Q: The target is a bacterial glutaredoxin family protein: MDKKIKMYALSTCIYCQNAKAWFADKNIEYDCVDVDLLEEGKKFSVLKEIKEKVGMVSFPTIFIGDTVIKGYQPEHYKEALGL
The starting antibody Fv, numbered sequentially along its heavy (H:) and light (L:) chains, is: VH: DVQLQESGPSLVKPSQTLSLTCSVTGDTISIDAWSWIRKFPGNRLEYMGYVDYNGRTYYNPSLKSRISITRDTSKNQYYLDLNSVTTEDTATYYCANGLLEYWGQGTLVTVSA VL: DIVLTQSPATLSVTPGNSVSLSCRASQSVYNLLHWYQQKSHESPRLLIKFASTRVSGIPSRFSGSGSGTDFTLSINSVETEDFGMYFCQQFRGIPFTFGGGTKLEIK

Computed backbone of the complex, before any changes:
């Protein structure tokens, strides 16, 4: 399994915490940005990037390779990872 | 820091709607979620539901269609409506953020004829 | 619903001694478990988030451990201000649920 996993999250978001726990429980490494913890300049830049790539801003937003998954969607995570 | 305060009536008659307001002050957490929890006599806590930053709601199935949680983000206020109450809805009601890190002081609501 | 069973229901302790409070989940909640303290006429106060992370401002005598289904809150050298109710709460499954609580009281 060599697909890159990037998660955009909020540290205070219920769905984000569930998604993080799911990946950790499966021993799947992922790169995560807690957008609410970024300084304001970076926060704005990241939100713009998410909107440009996805068309909307929601959390969590998870990239698995070229697949974008919005929200806590374990079955979709499995499918994208070939599990 | 975030501060939450519940307000509303302390006495509601059976079959009426219990309506409460949560006022949030302090640092802006517009991208959080806001929860309602209640504590029954005898120390049992029940998670009731939330409304999130996208306006999406989540309700405890035990409350079925009786519960409505709404918001006015311009006022930083969040509202609980619980329809068709009975004496079994007598509890202390709390508002909190999504991960239940910050809680209001709670308000006792008694349902009695 | 995920049931959280706390034990003991009541724990009597002399200040200065240490105690451990148990919370067991009916199915795995990973580390998605919080510990709260609630004193009479007060709202719950978050002590430990995500099973083991002490919240800023909480005294170091409080610690949490466990994952999956078996969780422990430890209080080293209990102080008189620590007496009250303690609840665990999970947020893996909807609805989120609370344990029935442990009352910590002076012996």
């Amino acid at each position: 399994m060599d697909k890159k996993i990037k998660m955009y999250a909020l540290s205070t978001c219920i769905y984000c915490q569930n998604a993080k726990a799911w990946f950790a429980d499966k021993n799947i490494e992922y790169d995560c940005v807690d957008v609410d913890l970024l300084e304001e300049g970076k926060k704005f830049s990241v939100l713009k990037e998410i909107k440009e790539k996805v068309g909307m801003v929601s959390f969590p937003t998870i990239f698995i390779g070229d697949t974008v998954i919005k929200g806590y969607q374990p079955e979709h995570y499995k499918e994208a990872l070939g599990l | 820091d975030v501060q939450l305060q519940e307000s509303g009536p302390s006495l509601v008659k059976p079959s009426q709607t219990l309506s409460l307001t949560c006022s949030v002050t302090g640092d802006t957490i517009s991208i959080d979620a806001w929860s309602w929890i209640r504590k029954f006599p005898g120390n049992r806590l029940e998670y009731m539901g939330y409304v999130d930053y996208n306006g999406r709601t989540y309700y405890n199935p035990s409350l079925k269609s009786r519960i409505s949680i709404t918001r006015d983000t311009s006022k930083n206020q969040y509202y609980l409506d619980l329809n068709s109450v009975t004496t079994e809805d007598t509890a202390t009601y709390y508002c909190a953020n999504g991960l239940l890190e910050y809680w209001g002081q709670g308000t006792l609501v008694t349902v009695s004829a | 619903d995920i049931v959280l069973t706390q034990s003991p229901a009541t724990l009597s302790v002399t200040p200065g001694n240490s105690v451990s409070l148990s919370c067991r989940a009916s199915q795995s909640v990973y580390n998605l478990l919080h510990w709260y303290q609630q004193k009479s006429h007060e709202s719950p106060r978050l002590l430990i988030k995500f099973a083991s992370t002490r919240v800023s401002g909480i005294p170091s005598r409080f610690s949490g451990s466990g994952s999956g289904t078996d969780f422990t809150l430890s209080i080293n050298s209990v102080e008189t201000e620590d007496f009250g109710m303690y609840f665990c709460q999970q947020f893996r499954g909807i609805p989120f649920t609370f344990g029935g609580g442990t009352k910590l009281e002076i012996k």

A: All structures here are computed, and each swap's effect is inferred from them rather than measured.

Q: What does H:leucine 99 to tyrosine do in CDR-H3?

A: It is predicted to diminish binding. Neither the starting design nor this variant settles into a reliable pose, so contacts cannot explain the difference.

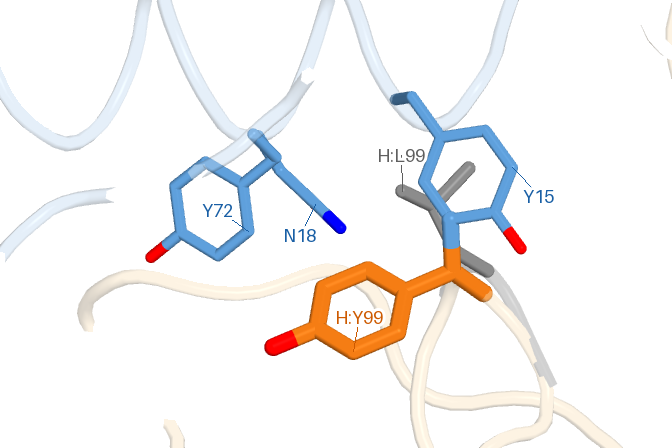
H:leucine 99 to tyrosine near target Tyr15, Asn18 and Tyr72, with the old binder laid onto the new pose, the old side chain gray, the new one orange and target residues blue. Throughout, dashed lines are the polar contacts of just the one model drawn; a bond that most other predictions lack is treated as absent in the text.

Q: And L:arginine 92 to leucine, in CDR-L3?

A: The swap is predicted to be damaging. It removes a positive charge, but the docking remains too uncertain to say why that might matter. The starting design stays as the template.

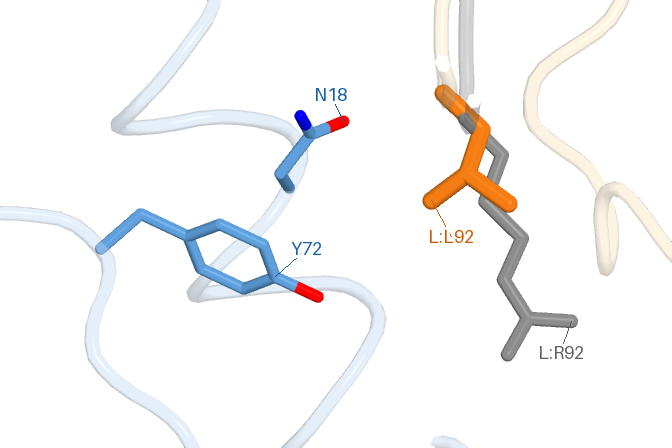
L:arginine 92 to leucine, with target Asn18 and Tyr72.

Q: How does H:alanine 33 to tyrosine fare in CDR-H1?

A: It is predicted to boost binding, and this variant becomes the template. A defined pose emerges, with H:Tyr33 lying against the target's Cys13, Ile14 and Tyr15. The broad ring probably supplies an anchor on this largely nonpolar patch that a methyl group cannot.

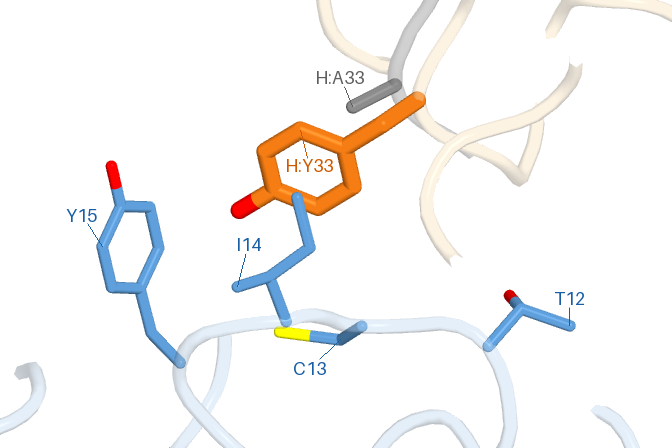
H:alanine 33 to tyrosine, with target Thr12, Cys13, Ile14 and Tyr15.

Q: What about H:tyrosine 53 to aspartate, in CDR-H2?

A: Binding is predicted to weaken, so the tyrosine stays. H:Tyr53 rests on the target's Leu10 and Phe59 and hydrogen bonds to the Phe59 backbone. With aspartate, the pose becomes uncertain. A short, charged side chain is presumably ill suited to those hydrophobic neighbors.

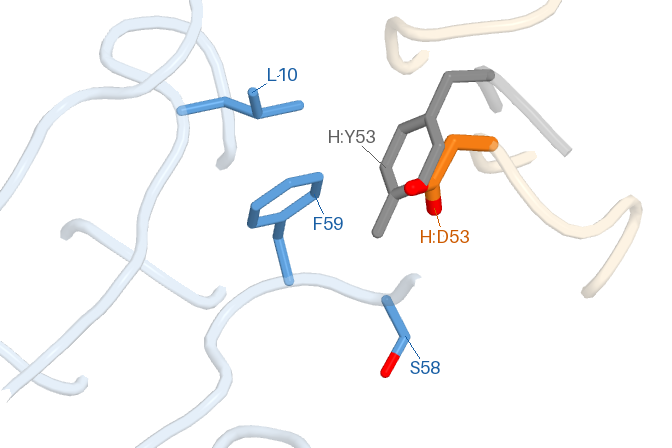
H:tyrosine 53 to aspartate, with target Leu10, Ser58 and Phe59.

Q: Suppose H:glycine 98 to valine, in CDR-H3, comes with L:arginine 92 to alanine?

A: The pair is predicted to diminish binding sharply, and neither is kept. In the template, H:Gly98 only grazes the target's Ile14, and L:Arg92 its Asn18, yet the variant has no dependable pose. Valine might crowd or stiffen the loop, but the two effects cannot be separated.

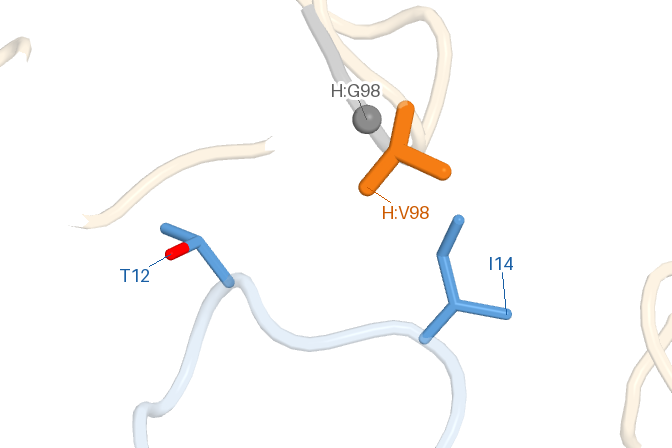
H:glycine 98 to valine near target Thr12 and Ile14, with the variant laid onto the earlier design's pose.

Q: What follows from H:isoleucine 31 to leucine, in CDR-H1?

A: This is predicted to be advantageous and enters the template. Both side chains contact the target's Leu10, but the backbone of H:Leu31 also hydrogen bonds to target Thr12, while H:Asp32 loses its bond to that residue. Moving the branch away from the backbone may let the loop sit more comfortably.

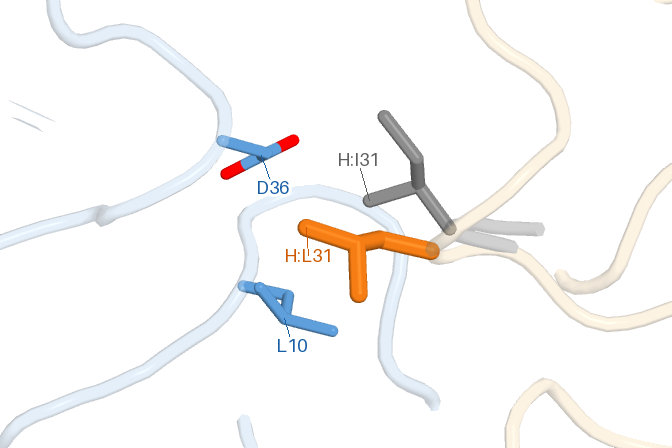
H:isoleucine 31 to leucine, with target Leu10 and Asp36.

Q: How about H:aspartate 32 to glycine, in CDR-H1, with L:isoleucine 94 to leucine, in CDR-L3?

A: Together they are predicted to strengthen binding, and both carry forward. H:Asp32 leans on the target's Thr12, whereas glycine just brushes Thr12 and Leu10. The side chain at L:94 shifts from target Tyr15 to Ile14.

Nearby, H:Leu31 gains the target's Asp36 and Lys43, L:Phe91 moves from Ile14 to Gln17, and H:Tyr50 stops resting on Tyr15. The interface seems to reseat itself, and neither swap can take sole credit.

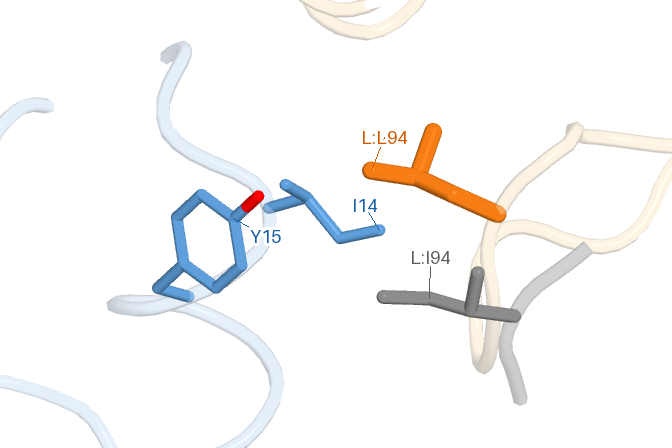
L:isoleucine 94 to leucine, with target Ile14 and Tyr15.

Q: What happens with L:phenylalanine 91 to asparagine, in CDR-L3?

A: It is predicted to be highly damaging, and the template is unchanged. L:Phe91 presses against the target's Gln17, and its backbone hydrogen bonds to Asn18. With asparagine, no clear pose remains, suggesting that the ring supports the interface in these surroundings.

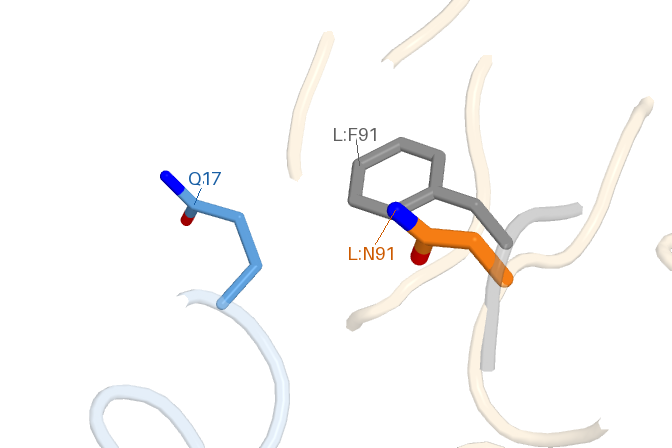
L:phenylalanine 91 to asparagine, with target Gln17.

Q: And H:tyrosine 53 to leucine?

A: That is predicted to weaken binding greatly, so it is dropped. Leucine still meets the target's Leu10 and Phe59, but loses Ser58 and the hydrogen bond to the Phe59 backbone. Taken with the aspartate variant, this suggests the site wants both a ring and a well-placed hydroxyl.

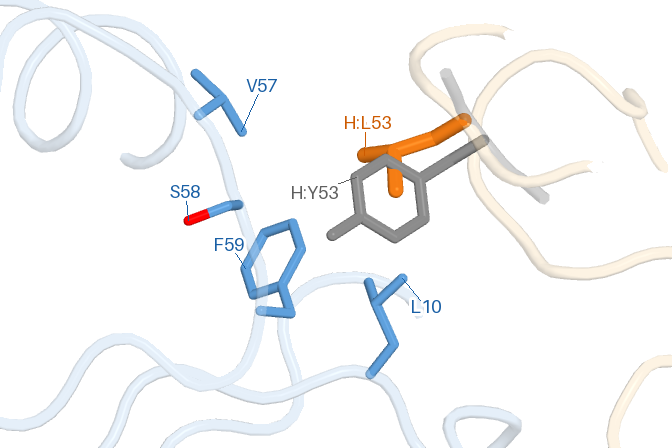
H:tyrosine 53 to leucine, with target Leu10, Val57, Ser58 and Phe59.

Q: What comes of H:leucine 31 to tryptophan plus H:asparagine 97 to lysine, in CDR-H3?

A: The combination is predicted to diminish binding and is set aside. Tryptophan reaches the target's Leu47 but gives up leucine's contacts with Leu10, Asp36 and Lys43. H:Asn97 skims target Thr12, while lysine finds no stable partner, and L:Leu32 leaves target Ala21. The indole may be too large for leucine's niche, though either swap could be responsible.

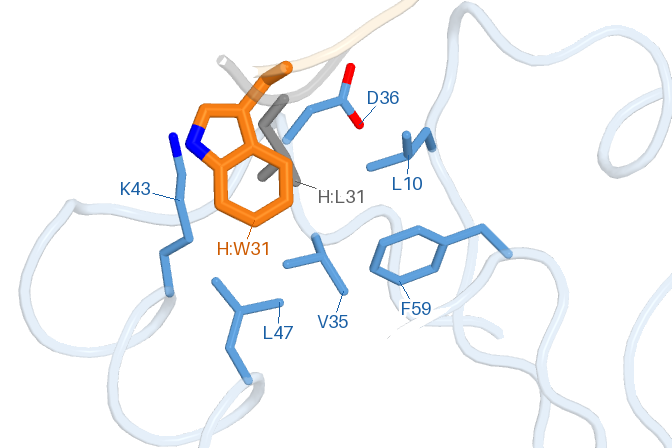
H:leucine 31 to tryptophan, with target Leu10, Val35, Asp36, Lys43, Leu47 and Phe59.

Q: How does L:arginine 92 to leucine behave on the current template?

A: Here it is predicted to be severely damaging, so arginine stays. L:Arg92 now hydrogen bonds to the target's Asn18 through both backbone and side chain. Leucine's side chain cannot form such a bond, which may be why the variant lacks a trustworthy pose.

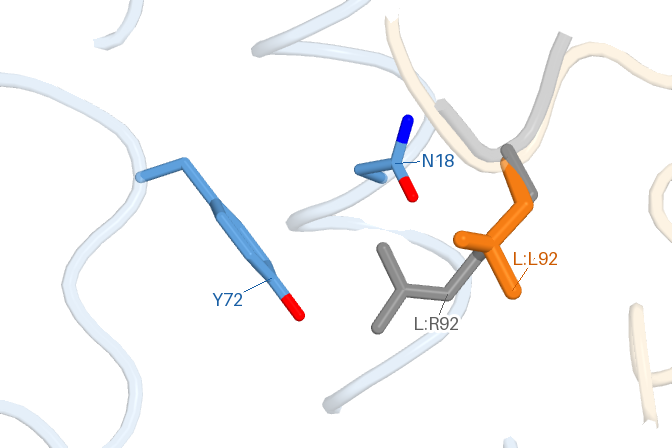
L:arginine 92 to leucine near target Asn18 and Tyr72, with the variant laid onto the earlier design's pose.

Q: What if L:tyrosine 30 to leucine, in CDR-L1, joins L:phenylalanine 91 to asparagine and L:phenylalanine 96 to leucine, in CDR-L3?

A: The trio is predicted to boost binding and forms the new template. L:Leu30 keeps the target's Ala21 but lets go of Asp25, and L:Leu96 only skims Ile14, where phenylalanine sat snugly. L:Asn91 retains the old contacts with target Gln17 and Asn18 and adds a hydrogen bond to Gln17. H:Tyr33 and H:Asn97 close in on target Thr12, the former also bonding through its backbone, while L:Arg92 loses its backbone bond to Asn18.

Since L:Asn91 alone is predicted to be highly damaging, its effect appears to depend on its companions. Their smaller side chains may let the two amides pair up.

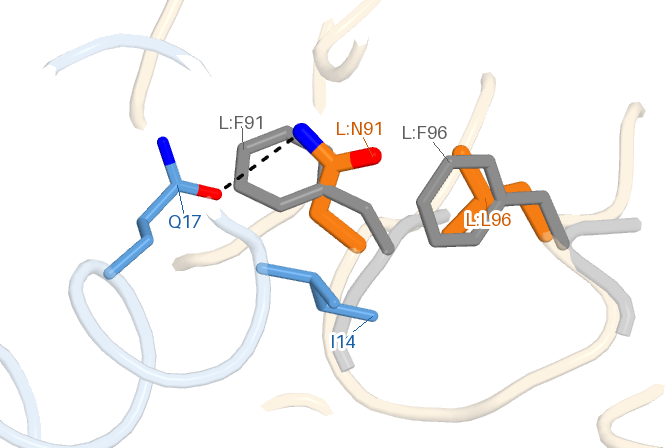
L:phenylalanine 91 to asparagine and L:phenylalanine 96 to leucine, with target Ile14 and Gln17.

Q: What about H:tyrosine 53 to tryptophan, L:leucine 32 to methionine in CDR-L1, and L:asparagine 91 to serine?

A: This set is predicted to weaken binding substantially, and none is retained. H:Trp53 covers the same target residues as tyrosine but lacks the bond to the Phe59 backbone. L:Met32 keeps target Gln17 and Asn18 but misses Ala21. L:Ser91 still hydrogen bonds to Gln17, yet loses the close packing there and the bond to Asn18.

L:Arg92 regains its backbone bond to Asn18, but H:Tyr33 and H:Asn97 slip off target Thr12. No single swap can be blamed.

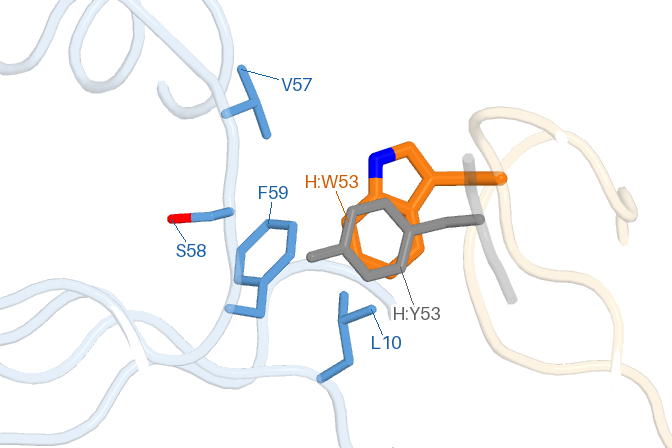
H:tyrosine 53 to tryptophan, with target Leu10, Val57, Ser58 and Phe59.

Q: What is the effect of L:leucine 96 to valine?

A: It is predicted to diminish binding, so leucine remains. Both residues make only glancing contact with the target's Ile14, so the effect is probably indirect. H:Tyr50 and L:Leu94 gain packing on target Tyr15, and L:Leu30 on Asp25, but L:Arg92 loses a hydrogen bond to target Tyr72, which may matter more.

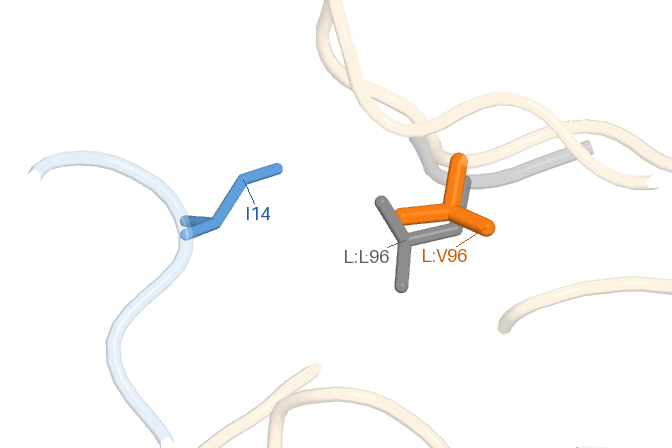
L:leucine 96 to valine, with target Ile14.

Q: And L:leucine 32 to tryptophan?

A: A large drop in binding is predicted, and the template stands. Leucine nestles against Gln17, Asn18 and Ala21 on a target helix, while tryptophan keeps only the latter two. L:Asn91 also loses its bond to Asn18, H:Asn97 leaves target Thr12, and H:Leu99 leaves Cys13. The bulky ring plausibly pushes the binder out of position.

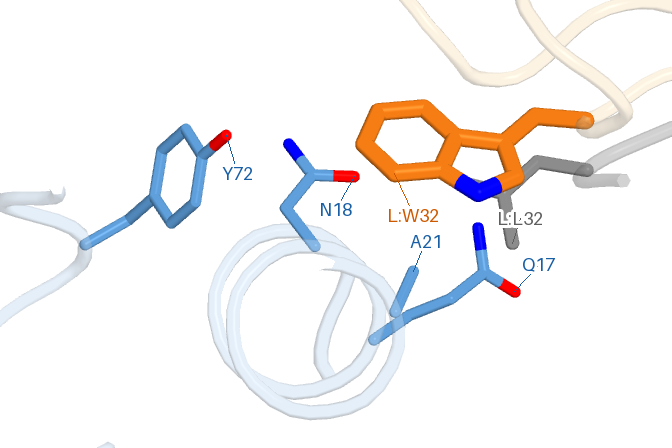
L:leucine 32 to tryptophan, with target Gln17, Asn18, Ala21 and Tyr72.

Q: How does H:leucine 99 to tyrosine fare on this template?

A: It is predicted to be strongly damaging and is not adopted. H:Leu99 fits among the target's Thr12, Cys13, Ile14 and Gln17. Tyrosine keeps Thr12 and Gln17 and reaches Ser11, but abandons Cys13 and Ile14. A compact aliphatic side chain seems to suit this spot better than a long, flat ring.

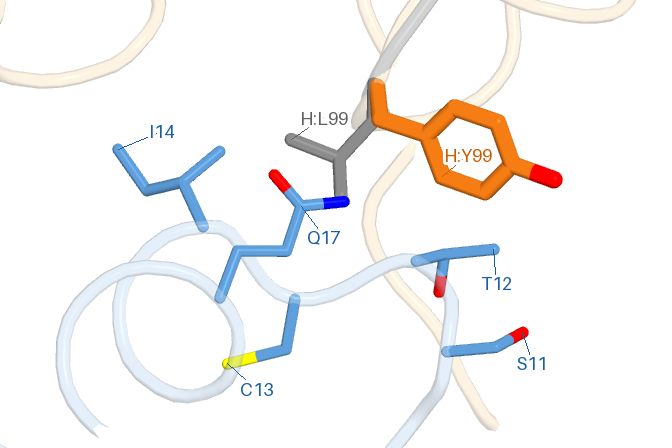
H:leucine 99 to tyrosine, with target Ser11, Thr12, Cys13, Ile14 and Gln17.

Q: Which design comes out best overall?

A: The current template, which has a well-defined modelled interface and is predicted to bind far better than the start. It carries H:Leu31, H:Gly32, H:Tyr33, L:Leu30, L:Asn91, L:Leu94 and L:Leu96: VH: DVQLQESGPSLVKPSQTLSLTCSVTGDTISLGYWSWIRKFPGNRLEYMGYVDYNGRTYYNPSLKSRISITRDTSKNQYYLDLNSVTTEDTATYYCANGLLEYWGQGTLVTVSA VL: DIVLTQSPATLSVTPGNSVSLSCRASQSVLNLLHWYQQKSHESPRLLIKFASTRVSGIPSRFSGSGSGTDFTLSINSVETEDFGMYFCQQNRGLPLTFGGGTKLEIK

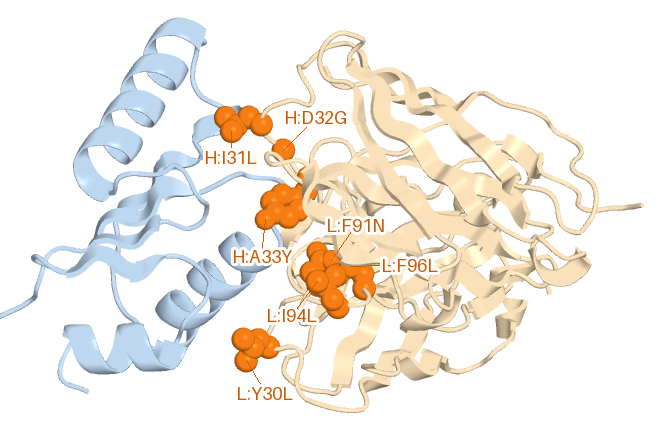
The whole final complex, with the target pale blue, the binder pale orange and side chains that differ from the start as orange spheres.

Q: What does this target want from a binder?

A: The predictions favor two heavy-chain tyrosines: H:Tyr33 across the target's Leu10, Thr12, Cys13 and Tyr15, and H:Tyr53 on Leu10, Ser58 and Phe59, bonding to the Phe59 backbone. They favor medium-sized aliphatic side chains around these, with H:Leu31 by target Leu10, Val35, Asp36 and Lys43, H:Leu99 and L:Leu94 on Ile14, and L:Leu32 against Gln17, Asn18 and Ala21.

The target's polar residues suit hydrogen-bonding partners: L:Arg92 for Asn18 and Tyr72, H:Tyr50 for Tyr15, and L:Asn91 for Gln17, though that asparagine is favored only alongside L:Leu30 and L:Leu96.

The predictions argue against large aromatics at H:99, L:32 and possibly H:31, against shrinking L:96 to valine, and against swaps that sacrifice the hydrogen bonds of H:Tyr53 or L:Arg92.